Editing a minibinder against a bacterial DinB-like protein

The target is a bacterial DinB-like domain-containing protein: MRELQQAGDDPWFLLKALSEAAGEVRRAFMGLDREALLRTGEGFDDAWCLLAIAVHLRDIEREMLGQFEAMLAFRDPAIPHVDMDTPPLHEGYLGEDEEEVLAEFHHLRQETSYLLWDISRREWERGGIHPYRGRITVLDLARDLYRHDLEHLWQVRRMADGLAKGRS

The starting minibinder is: MSSLRDQVEQIKAGGATQRSLARAFFQVRRQAKANGVSDEALDFLDDNLDDIDRAFDLLREYADDPDDREAIAELQALFREYLRRQ

A model of the two together, with the target as the first chain:
Amino acid sequence: MRELQQAGDDPWFLLKALSEAAGEVRRAFMGLDREALLRTGEGFDDAWCLLAIAVHLRDIEREMLGQFEAMLAFRDPAIPHVDMDTPPLHEGYLGEDEEEVLAEFHHLRQETSYLLWDISRREWERGGIHPYRGRITVLDLARDLYRHDLEHLWQVRRMADGLAKGRS
Amino acid sequence: MSSLRDQVEQIKAGGATQRSLARAFFQVRRQAKANGVSDEALDFLDDNLDDIDRAFDLLREYADDPDDREAIAELQALFREYLRRQ
């Protein structure tokens, strides 16, 4: 935390971490067929399947990119609350193609990275007004995104490991 | 190709949203940076973001192409109208 606040390369470390996390997500989905992607998780994951996680990551990335863009073009815009822990509520995602969803997530992450690599140190401190958290910064939001990435990457790896054990 | 003029025309045709305005603004900022805007000028932009006329005056200074300067002026008007409605 303190390291990200002090040096100009701390935000750039976070951006590198975001790029690496997105790559690890894509890798964790490689080789899974659609039957595996639709399998309901167990325990903590019982409201999810892997396809739902992919769709969720894409949708969250699209929303976060819009919030970054708003915070960088307007003074302290309203930042809507995003529920990062809830799976898609409607089964409409079951019709989506997993390769297209993951490619879209990757593309959106590239747009996020391109946007944030181009901003100044002061712009990392640009704010937005969250309904429950008050003023949050671009840096805060980027940290939230990274933690979200890691939570779902761990979830994907856990679920994929469970599928491998069940197949054997 | 030239995405600023195209973006402005798309905003005019489809209606201004926070996202479409933000994207166009950032493309203008990116152009200024490519044209040599200083760190001090970017700090001025950051300090004056709530004054869109000041912000756009700065950004227009770094547009050498007359078509880009016209597109920036049109974008400024779109921002002004959007903010008036908020």
């Amino acid at each position: 935390m303190r390291e990200l606040q002090q040096a100009g390369d701390d935000p750039w470390f976070l951006l590198k971490a975001l790029s690496e996390a997105a790559g690890e997500v894509r890798r964790a989905f490689m080789g899974l067929d659609r039957e595996a992607l639709l399998r309901t998780g167990e325990g903590f994951d019982d409201a999810w399947c892997l396809l739902a996680i992919a769709v969720h990551l894409r949708d969250i990335e699209r929303e976060m990119l819009g919030q970054f863009e708003a915070m960088l073009a307007f003074r302290d815009p309203a930042i809507p609350h995003v529920d990062m822990d809830t799976p898609p509520l409607h089964e409409g995602y079951l019709g989506e193609d997993e390769e297209e969803v993951l490619a879209e997530f990757h593309h959106l992450r590239q747009e996020t990275s391109y946007l944030l690599w181009d901003i100044s140190r002061r712009e990392w401190e640009r704010g937005g007004i969250h309904p429950y958290r008050g003023r949050i910064t671009v840096l805060d939001l980027a940290r939230d995104l990274y933690r979200h990435d890691l939570e779902h990457l761990w979830q994907v790896r856990r679920m994929a490991d469970g599928l491998a054990k069940g197949r054997s | 190709m030239s995405s600023l003029r195209d973006q402005v025309e798309q905003i005019k045709a489809g209606g201004a949203t926070q996202r479409s305005l933000a994207r166009a603004f950032f493309q203008v900022r990116r152009q200024a940076k490519a044209n040599g805007v200083s760190d001090e000028a970017l700090d001025f932009l950051d300090d004056n973001l709530d004054d869109i006329d000041r912000a756009f005056d700065l950004l227009r200074e770094y547009a050498d192409d007359p078509d880009d300067r016209e597109a920036i002026a049109e974008l400024q008007a779109l921002f002004r109208e959007y903010l008036r409605r908020q």

All structures and binding effects here are computed predictions, with no experimental measurement behind them.

The first step makes the binder edits R30S and D39N, which are predicted to destabilize the complex relative to the parent, the best design so far. Binder Arg30 lies against target Tyr114, hydrogen bonds to it and forms a salt bridge with target Asp118, while binder Asp39 has no steady partner. The variant cannot be placed confidently, but serine is probably too short to do the arginine's work. The starting design remains the parent.

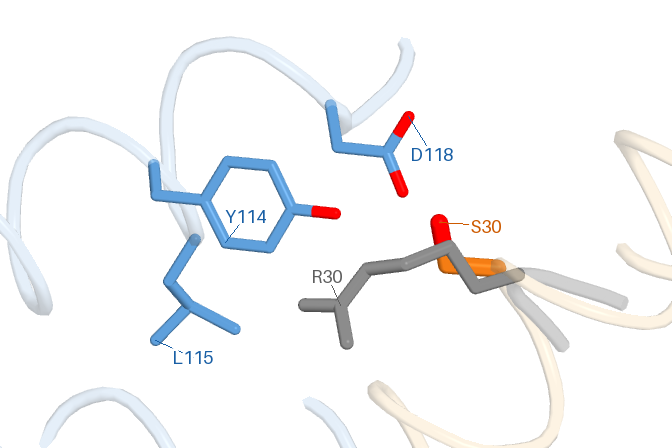
R30S laid onto the parent's pose, with the old side chain gray, the new one orange, and target Tyr114, Leu115 and Asp118 blue. In every panel, a dashed line is a polar contact in that particular model; a bond that most other predictions lack is treated as absent in the text.

Next come F25M and D46R, together predicted to destabilize the complex greatly. In the parent, Phe25 rests on target Ala73, and Asp46 pairs with target Arg122 and Arg126 and makes a backbone hydrogen bond to target Arg75. The step removes an aromatic ring and reverses a charge at once. With no reliable pose, their effects cannot be separated, and the pair is dropped.

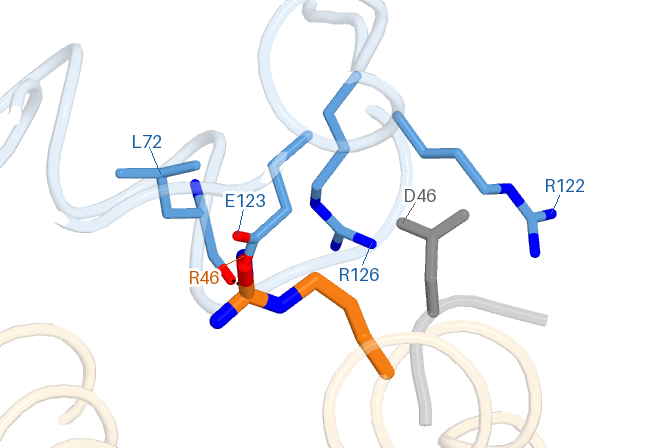
D46R with target Leu72, Arg122, Glu123 and Arg126.

Q18E, D46P and N48D are also predicted to destabilize the complex severely. Binder Gln18 sits against target Ala70 and Phe74, a nonpolar patch that may accept a charge poorly, while binder Asn48 only grazes target Arg75. Proline at 46 could also distort the binder's third helix. These are inferences from the parent, since the variant has no dependable placement.

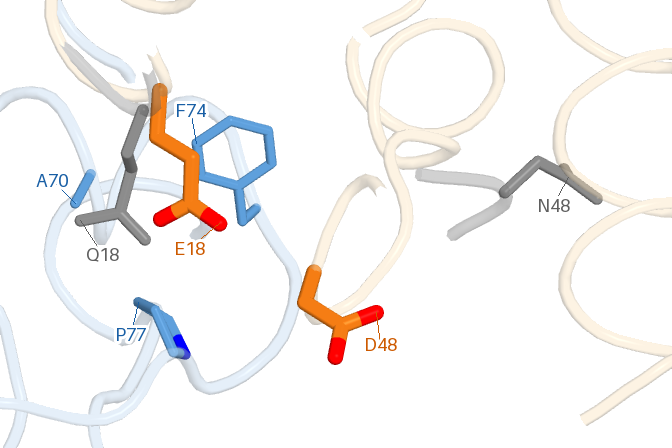
Q18E and N48D with target Ala70, Phe74 and Pro77.

Combining R29Y, D50N and L83N is predicted to destabilize the complex by a wide margin. Binder Arg29 bridges target Asp118 and Glu123 and hydrogen bonds to the backbone of the former. Binder Asp50 leans on target Arg75, and binder Leu83 on target Phe74. The new contacts are uncertain, but tyrosine lacks the charge for those bridges, and asparagine is a polar substitute for a greasy contact.

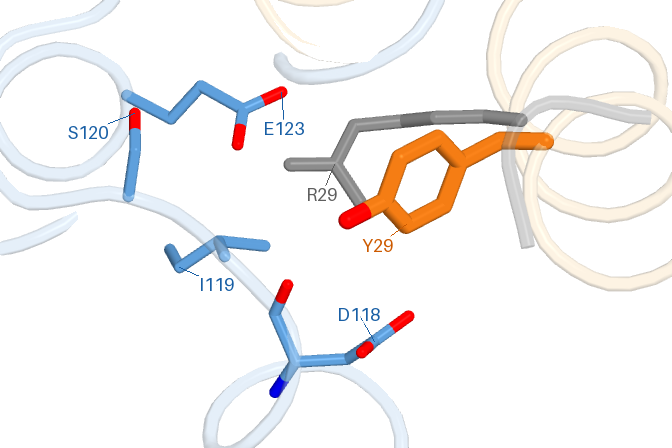
R29Y overlaid on the parent's pose, near target Asp118, Ile119, Ser120 and Glu123.

The next step, R30V with D43W and D46W, is predicted to destabilize the complex sharply. All three parent residues form salt bridges: Arg30 with target Asp118, and both aspartates with target Arg122. No convincing pose emerges. Three hydrophobic side chains, two of them very bulky, plausibly make a poor match for this charged stretch of the target.

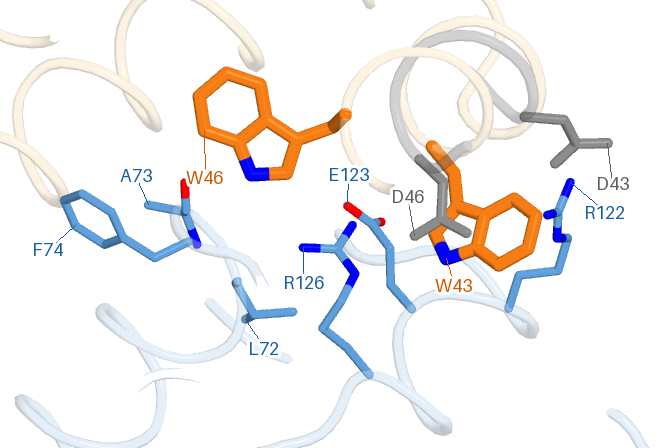
D46W and D43W in the parent's pose, with target Ala73, Phe74, Arg122 and Arg126.

With R23F, D46I and D47L, the complex is again predicted to be heavily destabilized. Binder Arg23, on the second helix, pairs with target Glu69 and Glu111, while binder Asp46 and Asp47 both engage target Arg122. Nonpolar replacements cannot keep those salt bridges, though without a trustworthy pose it is unclear which loss matters.

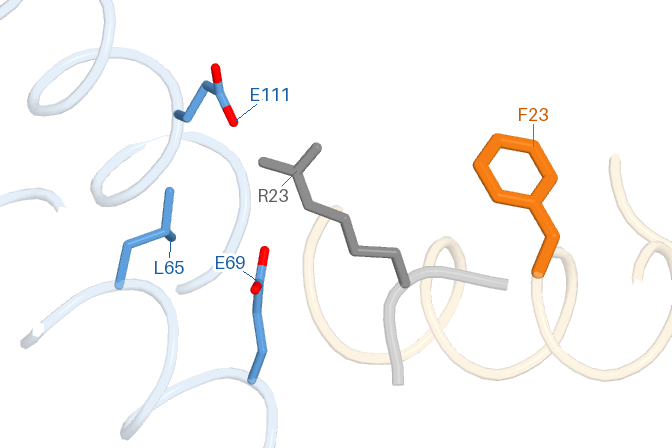
R23F superimposed on the parent's pose, beside target Leu65, Glu69 and Glu111.

R19K, K33R and Y82F are predicted to destabilize the complex greatly. In the parent, Arg19 pairs with target Glu69, Lys33 holds both the side chain and backbone of target Asp118, and Tyr82 touches target Phe74. The edits preserve charge and aromatic character, and the variant's placement is uncertain, so the contacts do not explain such a large loss.

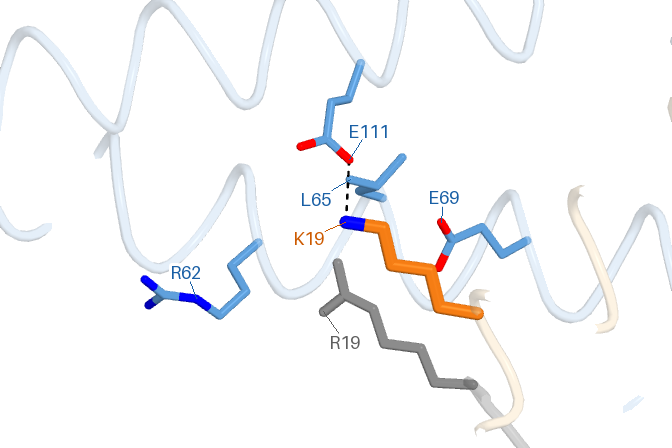
R19K with target Arg62, Leu65, Glu69 and Glu111.

Pairing D39N with D43E is predicted to destabilize the complex. Binder Asp39 has no lasting contact to lose, whereas binder Asp43 lies against target Arg122 and forms a salt bridge with it. Glutamate keeps the charge but carries it one carbon farther out, which might spoil that fit. There is no firm pose to confirm this.

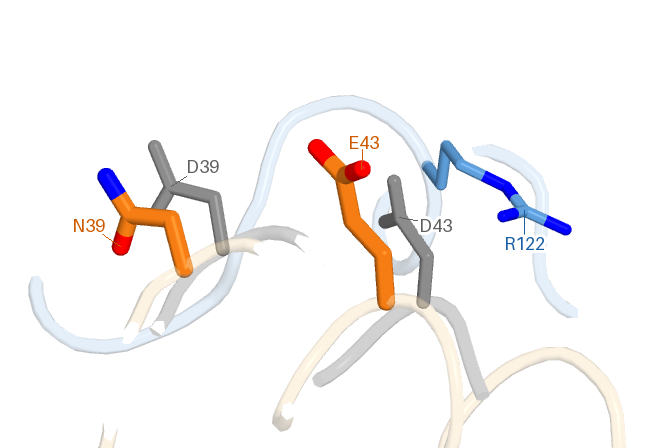
D43E and D39N laid onto the parent's pose, with target Arg122.

R29H, D43E and D47W follow, and are predicted to destabilize the complex severely. Histidine is shorter than binder Arg29 and mostly neutral, so it is unlikely to hold target Asp118 and Glu123 as well. Tryptophan also removes the charge that binder Asp47 offers target Arg122. Either could contribute, but the variant settles into no clear arrangement.

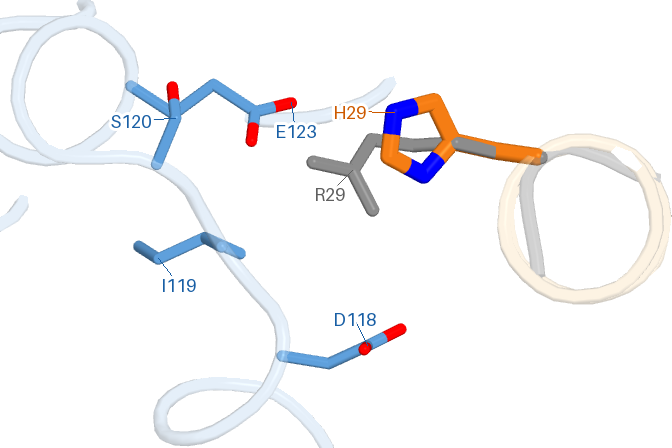
R29H in the parent's pose, among target Asp118, Ile119, Ser120 and Glu123.

A step carrying R30E, D46Q and L83M is predicted to destabilize the complex strongly. Glutamate puts a negative charge where binder Arg30 meets target Asp118, so repulsion is a reasonable suspect. The other edits neutralize a partner of target Arg122 and Arg126 and reshape a contact with target Phe74. The pose is too uncertain to divide the blame.

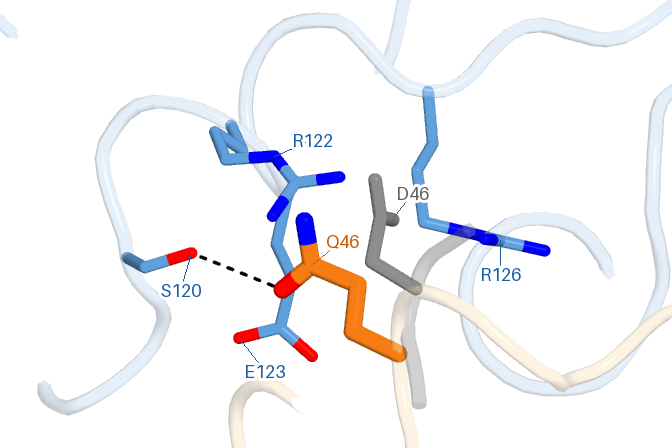
D46Q with target Ser120, Arg122, Glu123 and Arg126.

Together, R30M and K33Y are predicted to destabilize the complex greatly. Binder Arg30 and Lys33 sit about a helical turn apart, and both form salt bridges with target Asp118. The replacements cannot be located with confidence, but neither is charged, so that aspartate probably loses much of its positive surroundings.

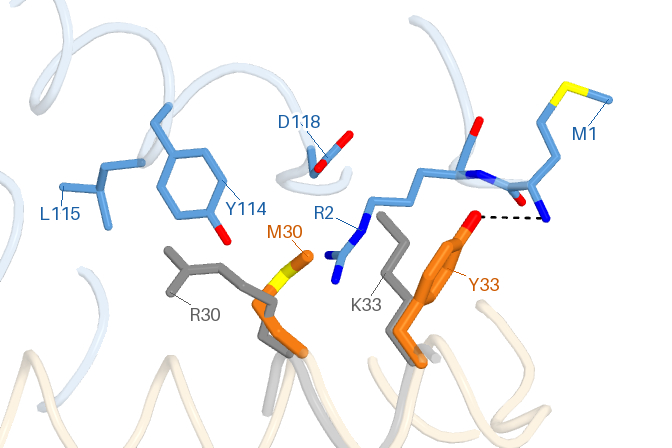
K33Y and R30M with target Tyr114, Leu115 and Asp118.

R29Q, D50Q and Y82W are likewise predicted to destabilize the complex by a large amount. Glutamine can hydrogen bond but cannot reproduce the salt bridges of binder Arg29 with target Asp118 and Glu123. The other edits enlarge side chains that already touch target Arg75 and Phe74. Lost charge and crowding are both possible, with no reliable model to distinguish them.

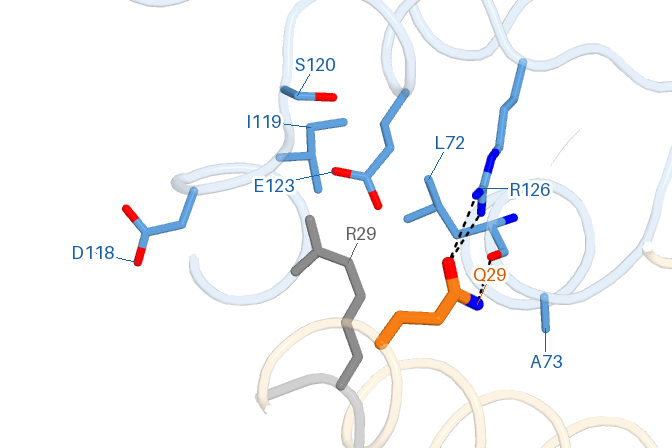
R29Q with target Leu72, Asp118, Ile119 and Glu123.

L21I and L49Y are predicted to destabilize the complex severely. Binder Leu21 and Leu49 both rest on target Phe74, and the latter also meets target Ala73. The new geometry is unresolved, but the packing here may be too snug for a differently branched side chain, a large ring, or both. The starting design is still the parent.

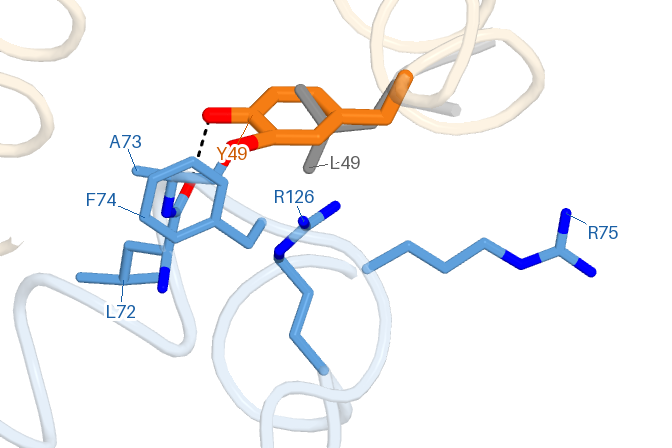
L49Y with target Leu72, Ala73, Phe74 and Arg75.

Combining F26M, D39N and L42I is predicted to stabilize the complex greatly. Binder Phe26 contacts target Leu72, Leu115 and Ile119, and methionine keeps both leucines while exchanging Ile119 for target Glu69. Binder Asn39 still has no steady partner, and binder Ile42 just brushes target Glu123, where the leucine had no consistent contact.

Elsewhere on the binder, Gln18 gains a hydrogen bond to the backbone of target Ala78, Arg19 a salt bridge with target Glu63, and Ala22 a contact with target Ala70, while Arg29 loses its hydrogen bond to the target Asp118 backbone. The flexible methionine may let the second helix seat better, although no variant isolates it. All three edits carry forward in the new parent.

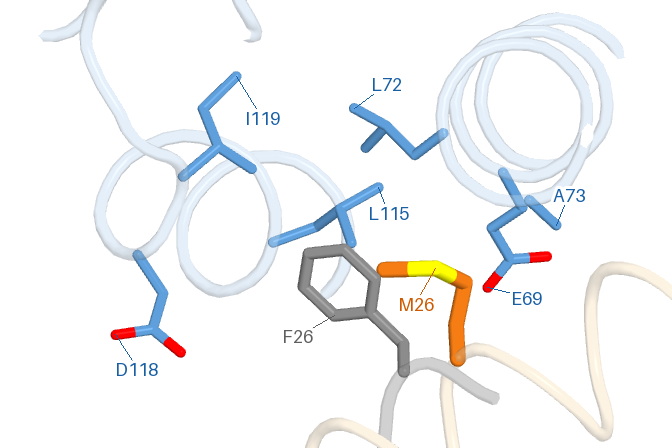
F26M with target Glu69, Leu72, Leu115 and Ile119.

On this parent, R29K and R30E are predicted to destabilize the complex sharply. Binder Arg29 now pairs with target Glu123, and binder Arg30 lies on target Tyr114. The variant has no credible pose, but lysine shortens the reach of one residue, and glutamate brings a negative charge toward target Asp118. Neither edit is kept.

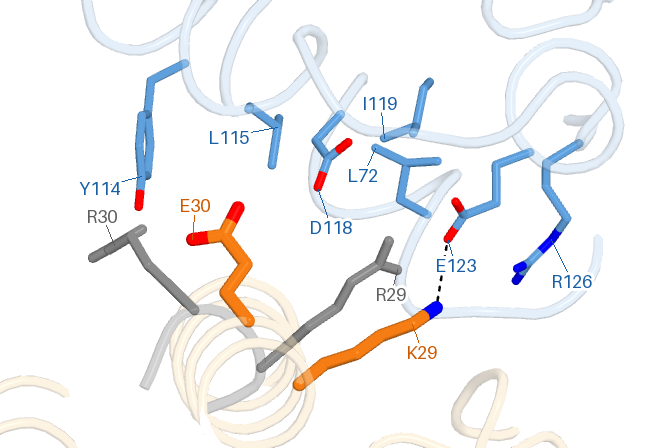
R29K and R30E with target Tyr114, Asp118 and Glu123.

With R23L and R29H, the complex is predicted to be greatly destabilized. Binder Arg23 still engages target Glu69 and Glu111, and binder Arg29 engages target Glu123. The new contacts cannot be read reliably, but the loss fits a need for positive charge facing these target acids. The parent stays as it is.

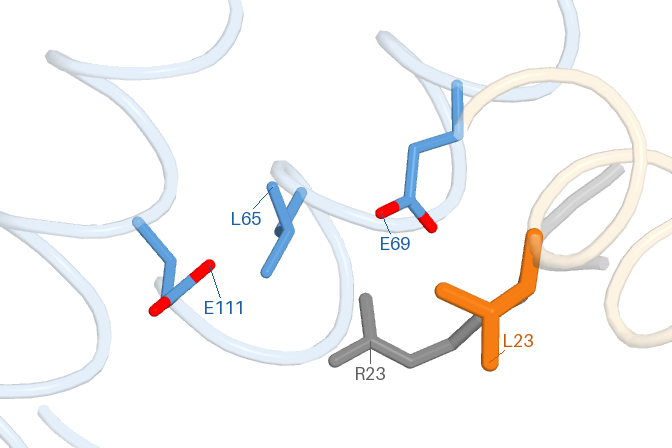
R23L with target Leu65, Glu69 and Glu111.

Next come D6Q and D46R, together predicted to stabilize the complex. Binder position 6, in the first helix, has no steady contact before or after. At binder position 46, arginine gives up the aspartate's salt bridges with target Arg122 and Arg126 and its backbone hydrogen bond to target Arg75. Instead it lies against target Ala73 and hydrogen bonds to the backbone of target Leu72 and Ala73. The edit removes a like-charge approach to target Glu123 but creates one to target Arg126.

Meanwhile, binder Asn39 gains a hydrogen bond to the target Asp118 backbone, and binder Glu40 meets target Ser120. Binder Asp43 comes close to the like-charged target Glu123, and binder Leu49 leaves target Phe74. The new hydrogen bonds may outweigh these costs. Since D46R fares badly alongside F25M on the starting design, any benefit seems to depend on its surroundings. Both edits are kept.

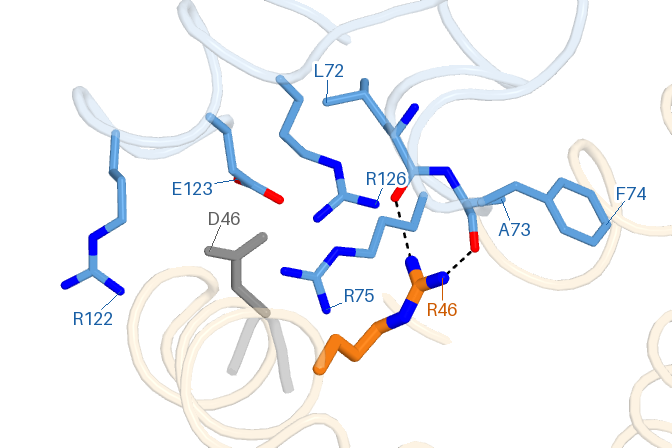
D46R with target Leu72, Ala73, Arg122, Glu123 and Arg126.

The best design overall carries D6Q, F26M, D39N, L42I and D46R. These edits are predicted to stabilize the complex greatly relative to the start, and the interface is modelled with confidence. Its sequence is: MSSLRQQVEQIKAGGATQRSLARAFMQVRRQAKANGVSNEAIDFLRDNLDDIDRAFDLLREYADDPDDREAIAELQALFREYLRRQ

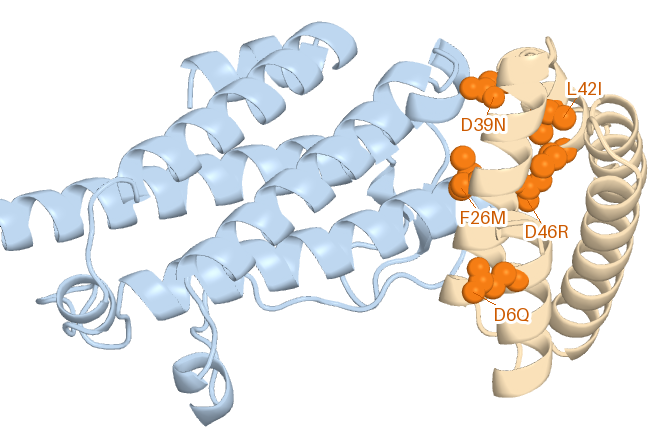
The final complex, with the target pale blue, the binder pale orange, and side chains that differ from the start as orange spheres.

The predictions favor a binder that surrounds target Phe74 with close-fitting, largely nonpolar side chains, here Gln18, Leu21, Ala22, Phe79, Tyr82 and Leu83. Beside them, binder Phe25 covers target Ala73, and a flexible hydrophobic residue, binder Met26, meets target Leu72 and Leu115. Along the second helix they favor long, positive side chains: Arg19 for target Glu63, Arg23 for target Glu69 and Glu111, Arg29 for target Glu123, Arg30 for target Tyr114, and Lys33 for target Asp118.

On the binder's third helix and the following loop, the favored surface is polar. Binder Asp43, Asp47 and Asp50 supply negative charge to the target arginines at 122, 126 and 75, while binder Asn39 and Arg46 hydrogen bond to the target's backbone. The predictions argue against stripping positive charge from the second helix, putting large hydrophobic groups in place of the third helix's acids, and assuming that similar side chains are interchangeable around target Phe74. Because every step combines edits, these preferences are firmer as a pattern than at any single position.